Client: The target is a type II toxin-antitoxin system RelE/ParE family toxin from Bacteroidota, possibly one domain of it: MKRYTVVVSQTAERELSKLPARTVERIINVLKSLEQNPRPVSCRKLKGYKNLWRFRIGDYRVIYSIDDIILLVDVREAGHRKDIYNKL

The starting binder is a nanobody, numbered sequentially rather than by an antibody scheme: QVQLQESGGGLVQAGGSLRLSCAASGSTSSIKSTGWYRQAPGKEREQVAGITSGGLTMYADSVKGRFTISRDNDTVYLQMNSLKPEDTAVYYCAASSEYFILSESRYDYWGQGTQVTVSS

Predicted starting complex, target first:
Amino acid sequence: MKRYTVVVSQTAERELSKLPARTVERIINVLKSLEQNPRPVSCRKLKGYKNLWRFRIGDYRVIYSIDDIILLVDVREAGHRKDIYNKL
Amino acid sequence: QVQLQESGGGLVQAGGSLRLSCAASGSTSSIKSTGWYRQAPGKEREQVAGITSGGLTMYADSVKGRFTISRDNDTVYLQMNSLKPEDTAVYYCAASSEYFILSESRYDYWGQGTQVTVSS
């Protein structure tokens, strides 16, 4: 069974540091699960982008990319749903 | 070249507290994440807590509410309260040049470990 390495970009680390602690805890639990399955049923591929995926926790969204060759999940951004669209 | 040195381990009664320190030396500006791991006899090494250079923290479910990770310059601390016999292990400090690593294999530097023993 393939296991992906999950890393967090500098941008996403900064954004996560600003979120409520309970929300971050929930996000981290999902990130841990991506090591085994980077495309769970609850995620969505972002329309108009080549290789960006999203999951959501309440009003917050987490954007990540998947590289199946090197087995890497790169967490690109995290933030409130109305803010996340403006950054992409 | 980063070197990590743990300290603060020892013998403590159940319910007691210890504070572990991880002092980093060398090219420490490259460190983006630091974590604490532990290994009890006959068990696999497990992540206990982690902290990024930006202050984002994470904890294993088994230690939440009892352990607190913090950072002051090149030293990372693990405050361990309400200790249980099950916390008995060798505790290791590990560091990475990447932000927020969930996989043990992505930590580049490791200390030699410090023994924590919790007696009932």
């Amino acid at each position: 069974m393939k296991r992906y390495t999950v890393v967090v970009s500098q941008t996403a680390e900064r954004e996560l540091s600003k979120l409520p602690a309970r929300t971050v805890e929930r996000i981290i639990n999902v990130l841990k699960s991506l090591e085994q399955n980077p495309r769970p049923v609850s995620c969505r591929k972002l329309k108009g982008y080549k290789n960006l995926w999203r999951f959501r926790i309440g009003d917050y969204r987490v954007i990540y990319s998947i590289d199946d060759i090197i087995l890497l999940v790169d967490v690109r951004e995290a933030g409130h749903r109305k803010d996340i669209y403006n950054k992409l | 070249q980063v070197q990590l040195q743990e300290s603060g381990g020892g013998l403590v009664q159940a319910g007691g507290s210890l504070r572990l320190s991880c002092a980093a030396s060398g090219s420490t500006s490259s460190i983006k994440s630091t974590g604490w791991y532990r290994q009890a006899p006959g068990k696999e090494r497990e992540q206990v807590a982690g902290i990024t250079s930006g202050g984002l923290t994470m904890y294993a479910d088994s230690v939440k509410g009892r352990f607190t990770i913090s950072r002051d310059n090149d030293t990372v601390y693990l405050q361990m309260n309400s200790l249980k016999p099950e916390d008995t292990a060798v505790y290791y400090c590990a560091a990475s040049s990447e932000y927020f690593i969930l996989s043990e294999s992505r930590y580049d530097y490791w200390g030699q470990g410090t023994q924590v023993t919790v007696s009932s």

Where do they meet?

Consultant: All structures and binding effects here are computed, not measured. The site includes the target's strand from Thr5 to Val8 and helical residues between Gln10 and Glu35.

From the binder's CDR2, Thr52 and Gly54 hydrogen-bond to target Glu13, while Leu56 and Met58 lie against target Leu16 and Ile28. Framework Lys64 forms a salt bridge with target Glu25. In CDR3, Tyr99, Phe100, Leu102 and Arg106 follow the strand and neighbouring helices.

Client: What does mutating the binder's Leu102 to Val do?

Consultant: Computed binding stays about level. The shorter CDR3 side chain keeps target Val6 and Lys32 but trades Leu31 for Glu35, which also gains a hydrogen bond from binder Ser103. The starting design remains the current lead.

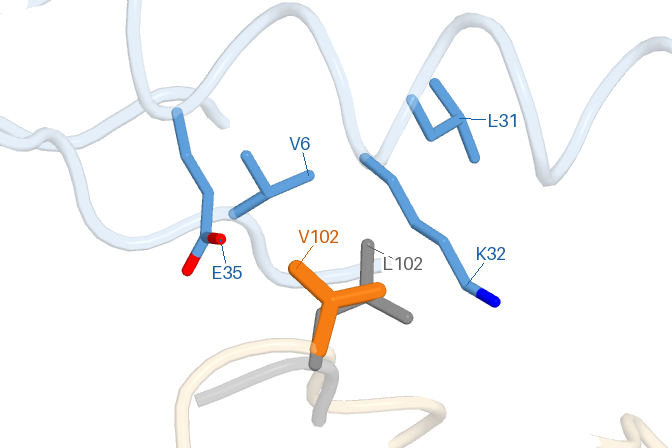
Leu102 to Val beside target Val6, Leu31, Lys32 and Glu35, with the old side chain gray, the new one orange and target residues blue. The close-ups each come from a single predicted structure, whose polar contacts are dashed; some don't hold up in repeat predictions, and the text doesn't count them.

Client: And Thr57 to Leu with Arg106 to Gln?

Consultant: The pair makes little difference to predicted binding and is not kept. Arg106 rests on target Thr5, whereas Gln hydrogen-bonds to the backbone of target Val6. Position 57 in CDR2 loses its faint touch on target Ile28. The pose shifts, and binder Tyr99 gives up a backbone hydrogen bond to target Val8, so gains and losses may cancel.

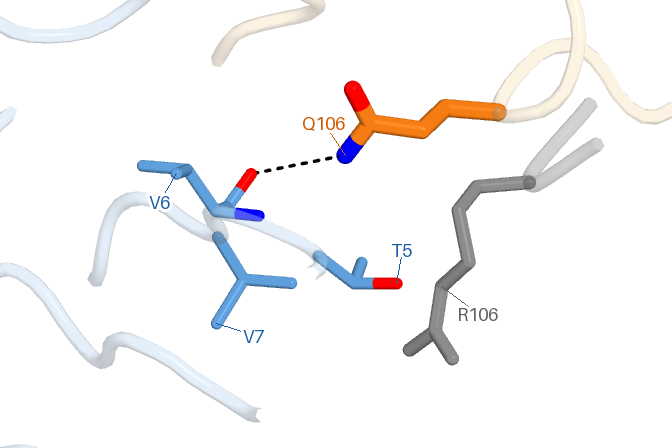
Arg106 to Gln with target Thr5, Val6 and Val7.

Client: How about Arg106 to Phe?

Consultant: It is predicted to weaken binding. The ring keeps target Thr5 and adds Val7, so the contacts alone do not explain the drop. This spot along the strand may prefer a flexible, polar side chain.

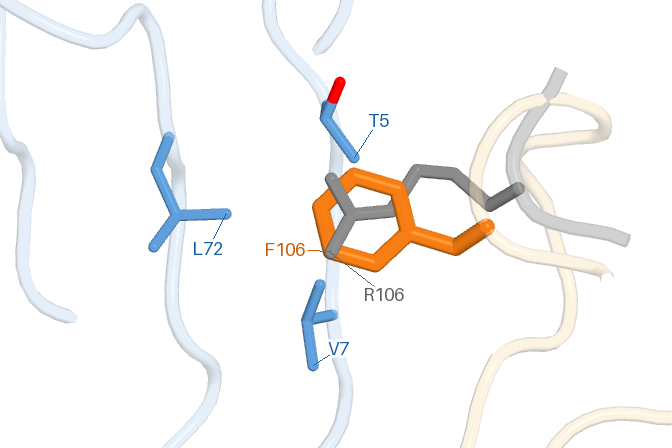
Arg106 to Phe near target Thr5, Val7 and Leu72.

Client: What about Gly54 to His with Ile101 to Val?

Consultant: Computed binding goes up, and this mutant becomes the current lead. Gly54 offers only a backbone hydrogen bond to target Glu13. His keeps it, adds another, and lies along the helix at Glu13, Arg14 and Ser17. Binder Leu56 and Phe100 also widen their contacts, though Tyr99 loses its backbone bond to target Val8. Val101 drops Ile's slight contact with the strand. His looks the likelier contributor, but the mutations are not separated.

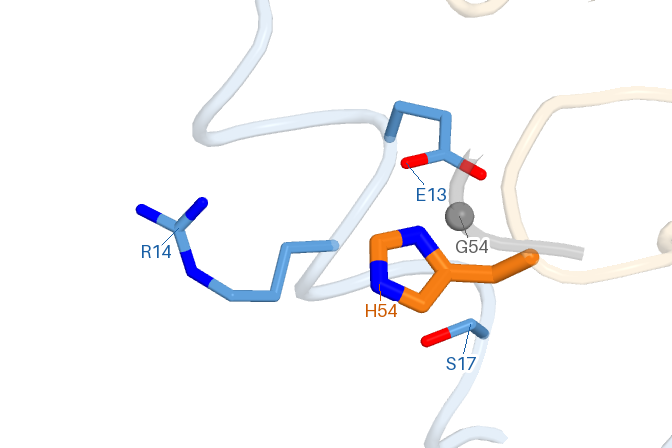
Gly54 to His with target Glu13, Arg14 and Ser17.

Client: From there, Phe100 to Tyr with Ser103 to Asp?

Consultant: Computed binding goes down sharply. Phe100 sits among target Val8, Glu13, Leu16 and Ile28, while Tyr reaches only Val7 and Val8. Its hydroxyl may be unwelcome in that largely hydrophobic patch. Position 103 moves from grazing target Glu35 to grazing Thr5, and charge repulsion from Glu35 could also contribute.

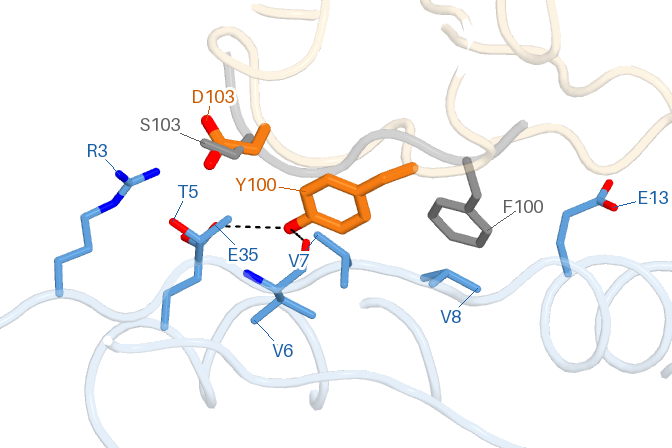
Phe100 to Tyr and Ser103 to Asp, with target residues including Thr5, Val7, Val8, Glu13 and Glu35.

Client: What happens with Arg106 to Trp?

Consultant: That is predicted to weaken binding greatly. No reliable binding arrangement emerges, so nothing can be said about what replaces Arg's contact with target Thr5. As with Phe, a rigid ring seems a poor match here.

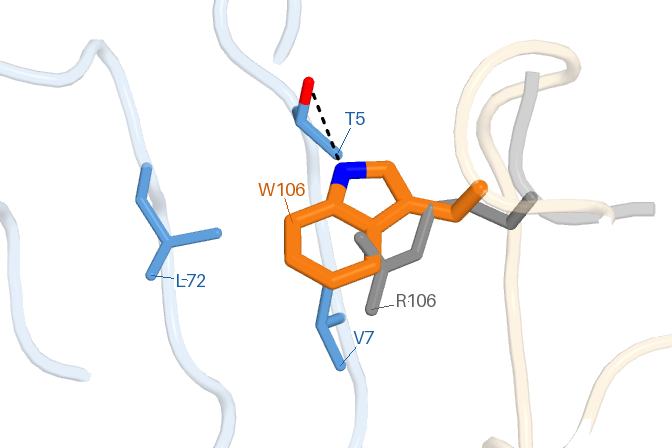
Arg106 to Trp near target Thr5, Val7 and Leu72.

Client: And Tyr99 to Ser with Phe100 to Ser?

Consultant: Computed binding goes down steeply, and the complex cannot be modelled with confidence. In the current lead, Tyr99 covers target Gln10 and Glu13, and Phe100 fills the adjoining hydrophobic patch. Two small polar side chains probably leave too much of that surface bare.

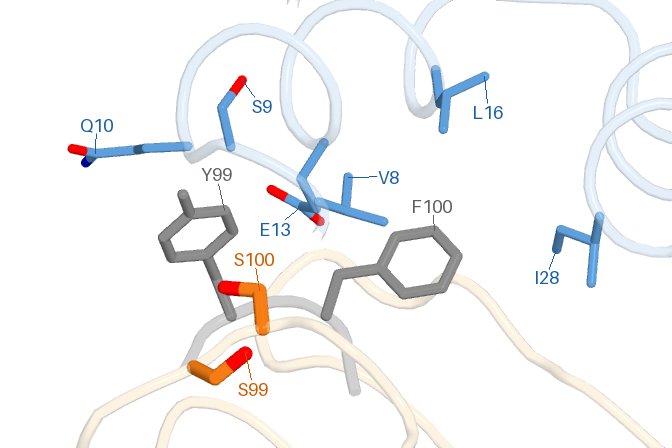
Tyr99 to Ser and Phe100 to Ser laid onto the earlier design's pose, with target Val8, Gln10, Glu13, Leu16 and Ile28.

Client: How does Ser29 to Asp with Leu56 to Phe fare?

Consultant: The combination is predicted to weaken binding substantially. Binder position 29, in CDR1, has no lasting target contact either way. Leu56 touches target Leu16, Ser17 and Val24, but Phe retains only Val24. Binder Thr52 and His54 each lose a hydrogen bond to target Glu13, suggesting that the ring unseats CDR2.

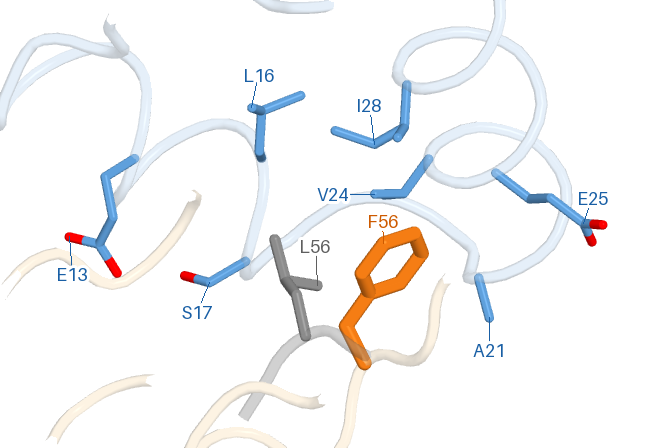
Leu56 to Phe among target Glu13, Leu16, Ser17 and Val24.

Client: Thr52 to Arg with His54 to Tyr?

Consultant: There is a large drop in computed binding, with no trustworthy placement of the binder. Both original side chains engage target Glu13. Arg could in principle pair with that acid, but the two larger residues may not fit the existing hydrogen-bond geometry.

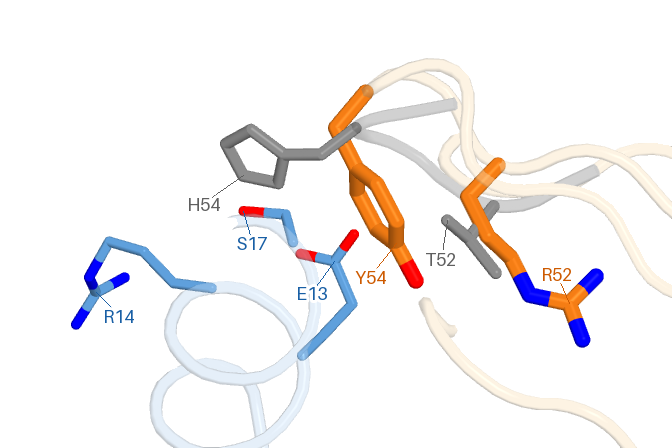
Thr52 to Arg and His54 to Tyr laid onto the earlier design's pose, with target Glu13, Arg14 and Ser17.

Client: What about Thr52 to Ile with Phe100 to Trp?

Consultant: Again computed binding goes far down, and the pose is uncertain. Ile lacks the hydroxyl Thr can offer target Glu13, and Trp brings extra bulk to the patch around target Val8 and Leu16. Either could be responsible.

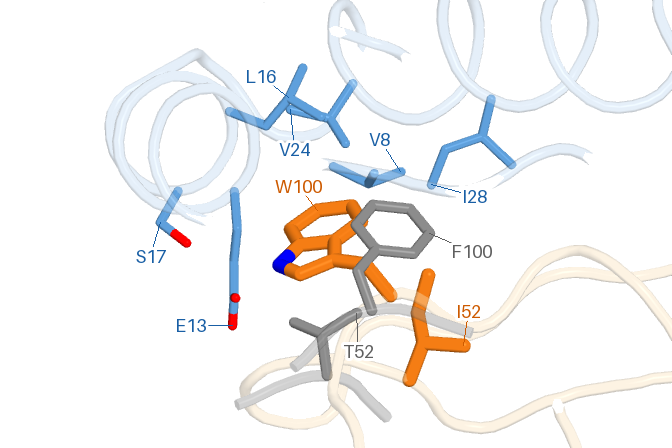
Thr52 to Ile and Phe100 to Trp near target Val8, Glu13, Leu16 and Ile28.

Client: And Leu102 to Trp with Arg106 to Phe?

Consultant: Together they are predicted to weaken binding severely. Trp102 trades target Leu31 for Ile28 and Glu35, and Phe106 again touches target Thr5 and Val7. Meanwhile binder Phe100 loses target Glu13 and Leu16, and His54 loses target Arg14. The added bulk may pry the loops off that helix.

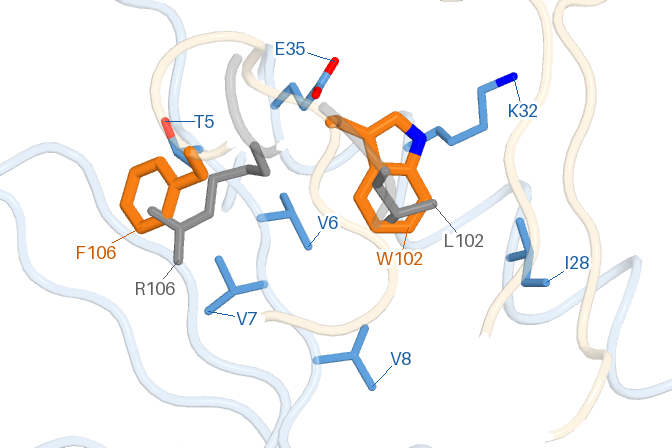
Leu102 to Trp and Arg106 to Phe with target Thr5, Val6, Val7, Ile28, Lys32 and Glu35.

Client: Tyr59 to Lys with Leu102 to Phe?

Consultant: Computed binding goes down. Phe102 keeps Leu's contacts and adds target Ile28, yet binder His54 again lets go of target Arg14. Position 59 in CDR2 only brushes target Lys32 before and after, though Lys puts like charges close together. Crowding or repulsion could explain the loss.

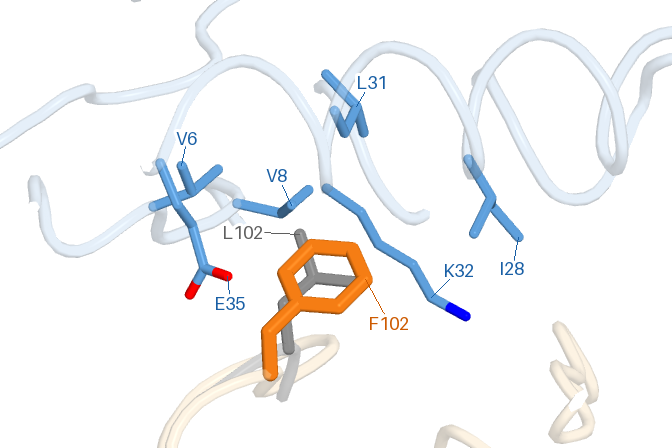
Leu102 to Phe among target Val6, Ile28, Leu31 and Lys32.

Client: What does Arg106 to Pro do?

Consultant: It is predicted to weaken binding by a wide margin. Pro loses target Thr5, and CDR3 rearranges. Binder Phe100 and Leu102 gain backbone hydrogen bonds to the target strand, but Tyr99 leaves target Gln10 and Glu13, and Phe100 leaves target Leu16. Strand pairing apparently cannot compensate for those losses.

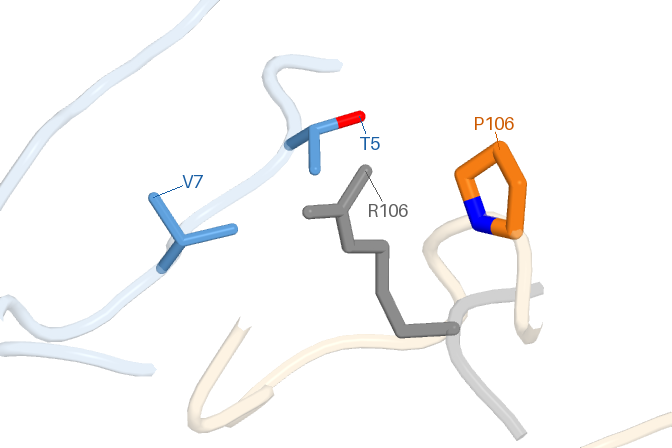
Arg106 to Pro beside target Thr5 and Val7.

Client: How about Thr52 to Tyr with Leu56 to Thr?

Consultant: Computed binding is roughly unchanged, although the binder sits differently. Tyr52 moves from target Glu13 to Ile28, Thr56 touches target Val24 and Glu25, and His54 loses target Glu13. New framework contacts may compensate: binder Glu44 forms a salt bridge with target Arg3, and binder Gln47 hydrogen-bonds to target Lys32. The current lead stands.

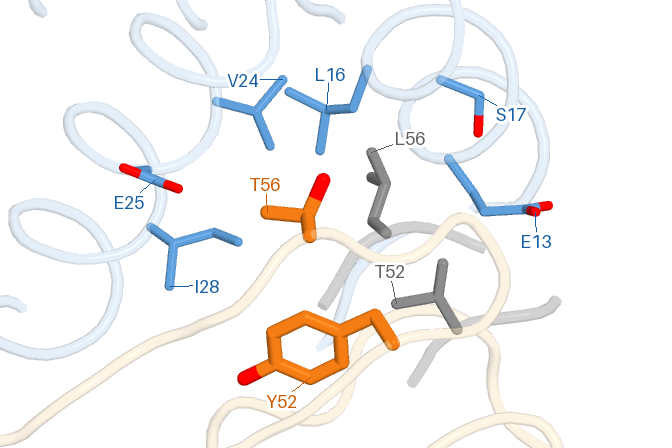
Thr52 to Tyr and Leu56 to Thr with target Glu13, Leu16, Val24, Glu25 and Ile28.

Client: What about Leu102 to Val, this time in the current lead?

Consultant: Here computed binding goes up, and the mutation is carried forward. Val keeps target Val6, Leu31 and Lys32, and binder Ser103 now rests against target Thr5. In the starting design the same mutation gives up Leu31 and brings no gain, so its value seems to depend on the surrounding residues.

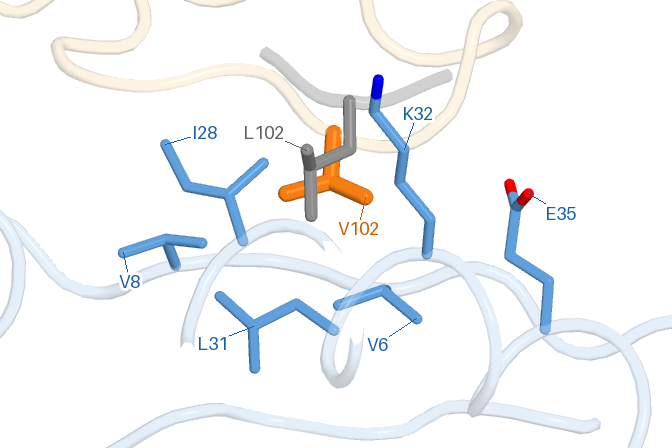
Leu102 to Val with target Val6, Leu31, Lys32 and Glu35.

Client: And Phe100 to Trp alone?

Consultant: It is predicted to weaken binding greatly. Trp retains Phe's contacts and also reaches target Leu31, while binder Leu56 loses target Ser17. The larger ring probably overfills the patch, so touching more is not necessarily fitting better.

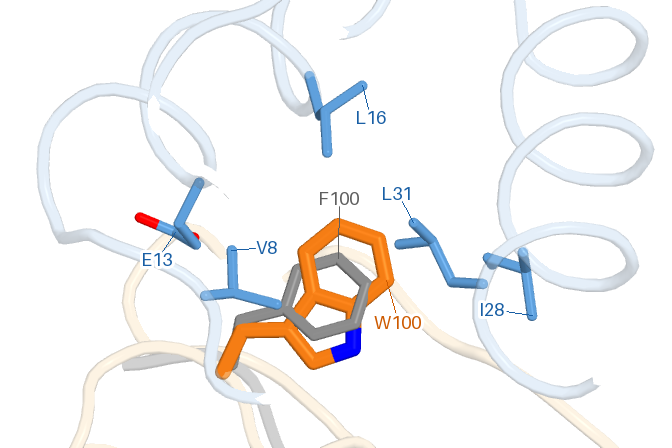
Phe100 to Trp among target Val8, Glu13, Leu16, Ile28 and Leu31.

Client: Tyr59 to Gln with Glu104 to Asp?

Consultant: Computed binding goes down heavily. Gln59 loses Tyr's light touch on target Lys32, and Asp104 in CDR3 just skims target Arg3, where Glu has no regular partner. Such marginal contacts do not account for the drop.

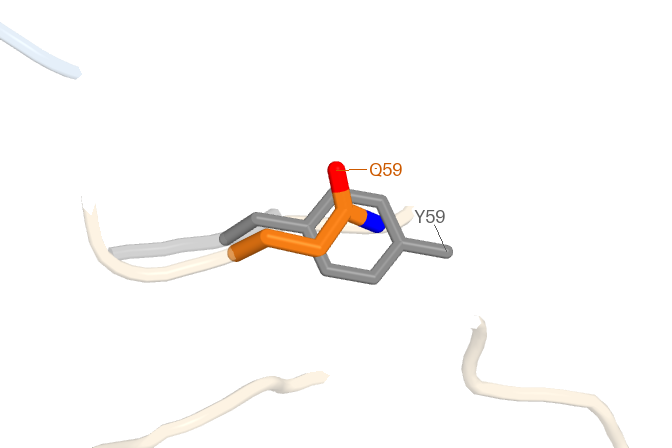
Tyr59 to Gln, with no target residue close enough to draw.

Client: What about Phe100 to Met with Asp108 to Glu?

Consultant: This pair is predicted to strengthen binding, making it the current lead. Met keeps target Val8, Glu13, Leu16 and Ile28, and binder Tyr99 gains a hydrogen bond to target Gln10. A flexible hydrophobic chain may settle into the patch more easily than a ring. Position 108 in CDR3 stays clear of the target, but an indirect contribution cannot be excluded.

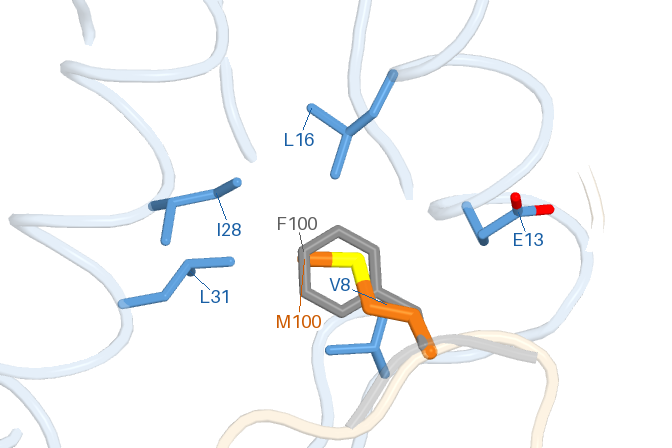
Phe100 to Met among target Val8, Glu13, Leu16, Ile28 and Leu31.

Client: And Gly55 to Thr?

Consultant: Computed binding hardly moves, so Gly stays. This CDR2 position only grazes target Glu13, and Thr makes no persistent contact in its place.

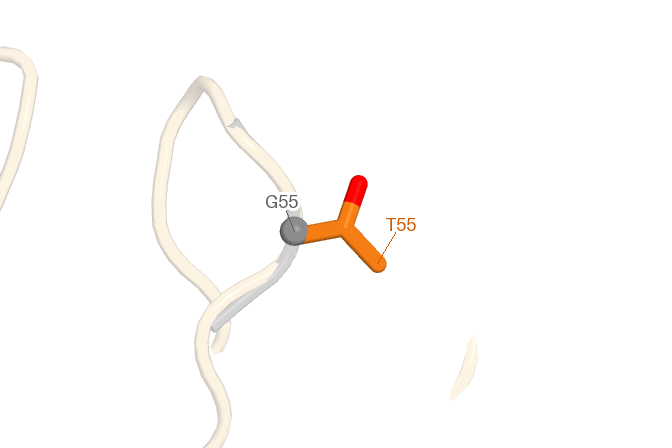
Gly55 to Thr, with no target residue near enough to show.

Client: Which design comes out best overall?

Consultant: The one carrying Gly54 to His, Phe100 to Met, Ile101 to Val, Leu102 to Val and Asp108 to Glu. Its computed binding is far above the start's, and its interface is modelled confidently: QVQLQESGGGLVQAGGSLRLSCAASGSTSSIKSTGWYRQAPGKEREQVAGITSHGLTMYADSVKGRFTISRDNDTVYLQMNSLKPEDTAVYYCAASSEYMVVSESRYEYWGQGTQVTVSS

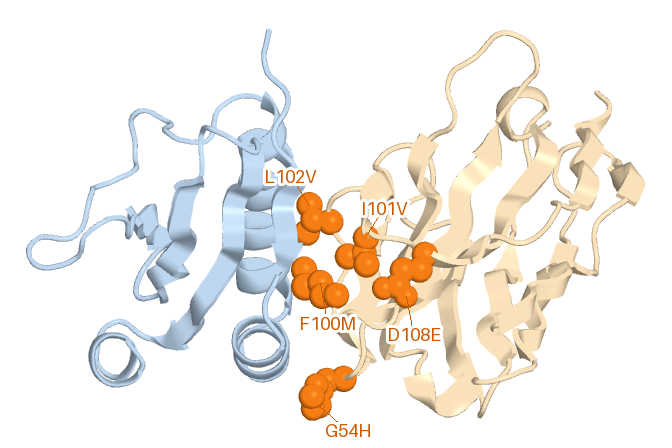
The whole final complex, with the target pale blue, the binder pale orange and side chains that differ from the start as orange spheres.

Client: So what does this target want from a binder?

Consultant: The predictions favor hydrogen-bonding partners for target Glu13, supplied by binder Thr52 and His54, with Tyr99 reaching target Gln10. They favor moderately sized hydrophobic side chains alongside: Leu56 against target Leu16 and Val24, Met100 among target Val8, Leu16 and Ile28, and Val102 by target Val6, Leu31 and Lys32.

Around these, binder Met58 covers target Ile28, Lys64 pairs with target Glu25, and Ser103 hydrogen-bonds to target Glu35 and the Val6 backbone. Beside target Thr5 and Val7, position 106 does best with a flexible polar residue such as Arg.

The predictions argue against Trp at 100 and against Phe, Trp or Pro at 106. On the less direct evidence of paired mutations, they also discourage aromatic rings at 56 and 102, Tyr at 100, shrinking 99 and 100 together, and replacing Tyr59.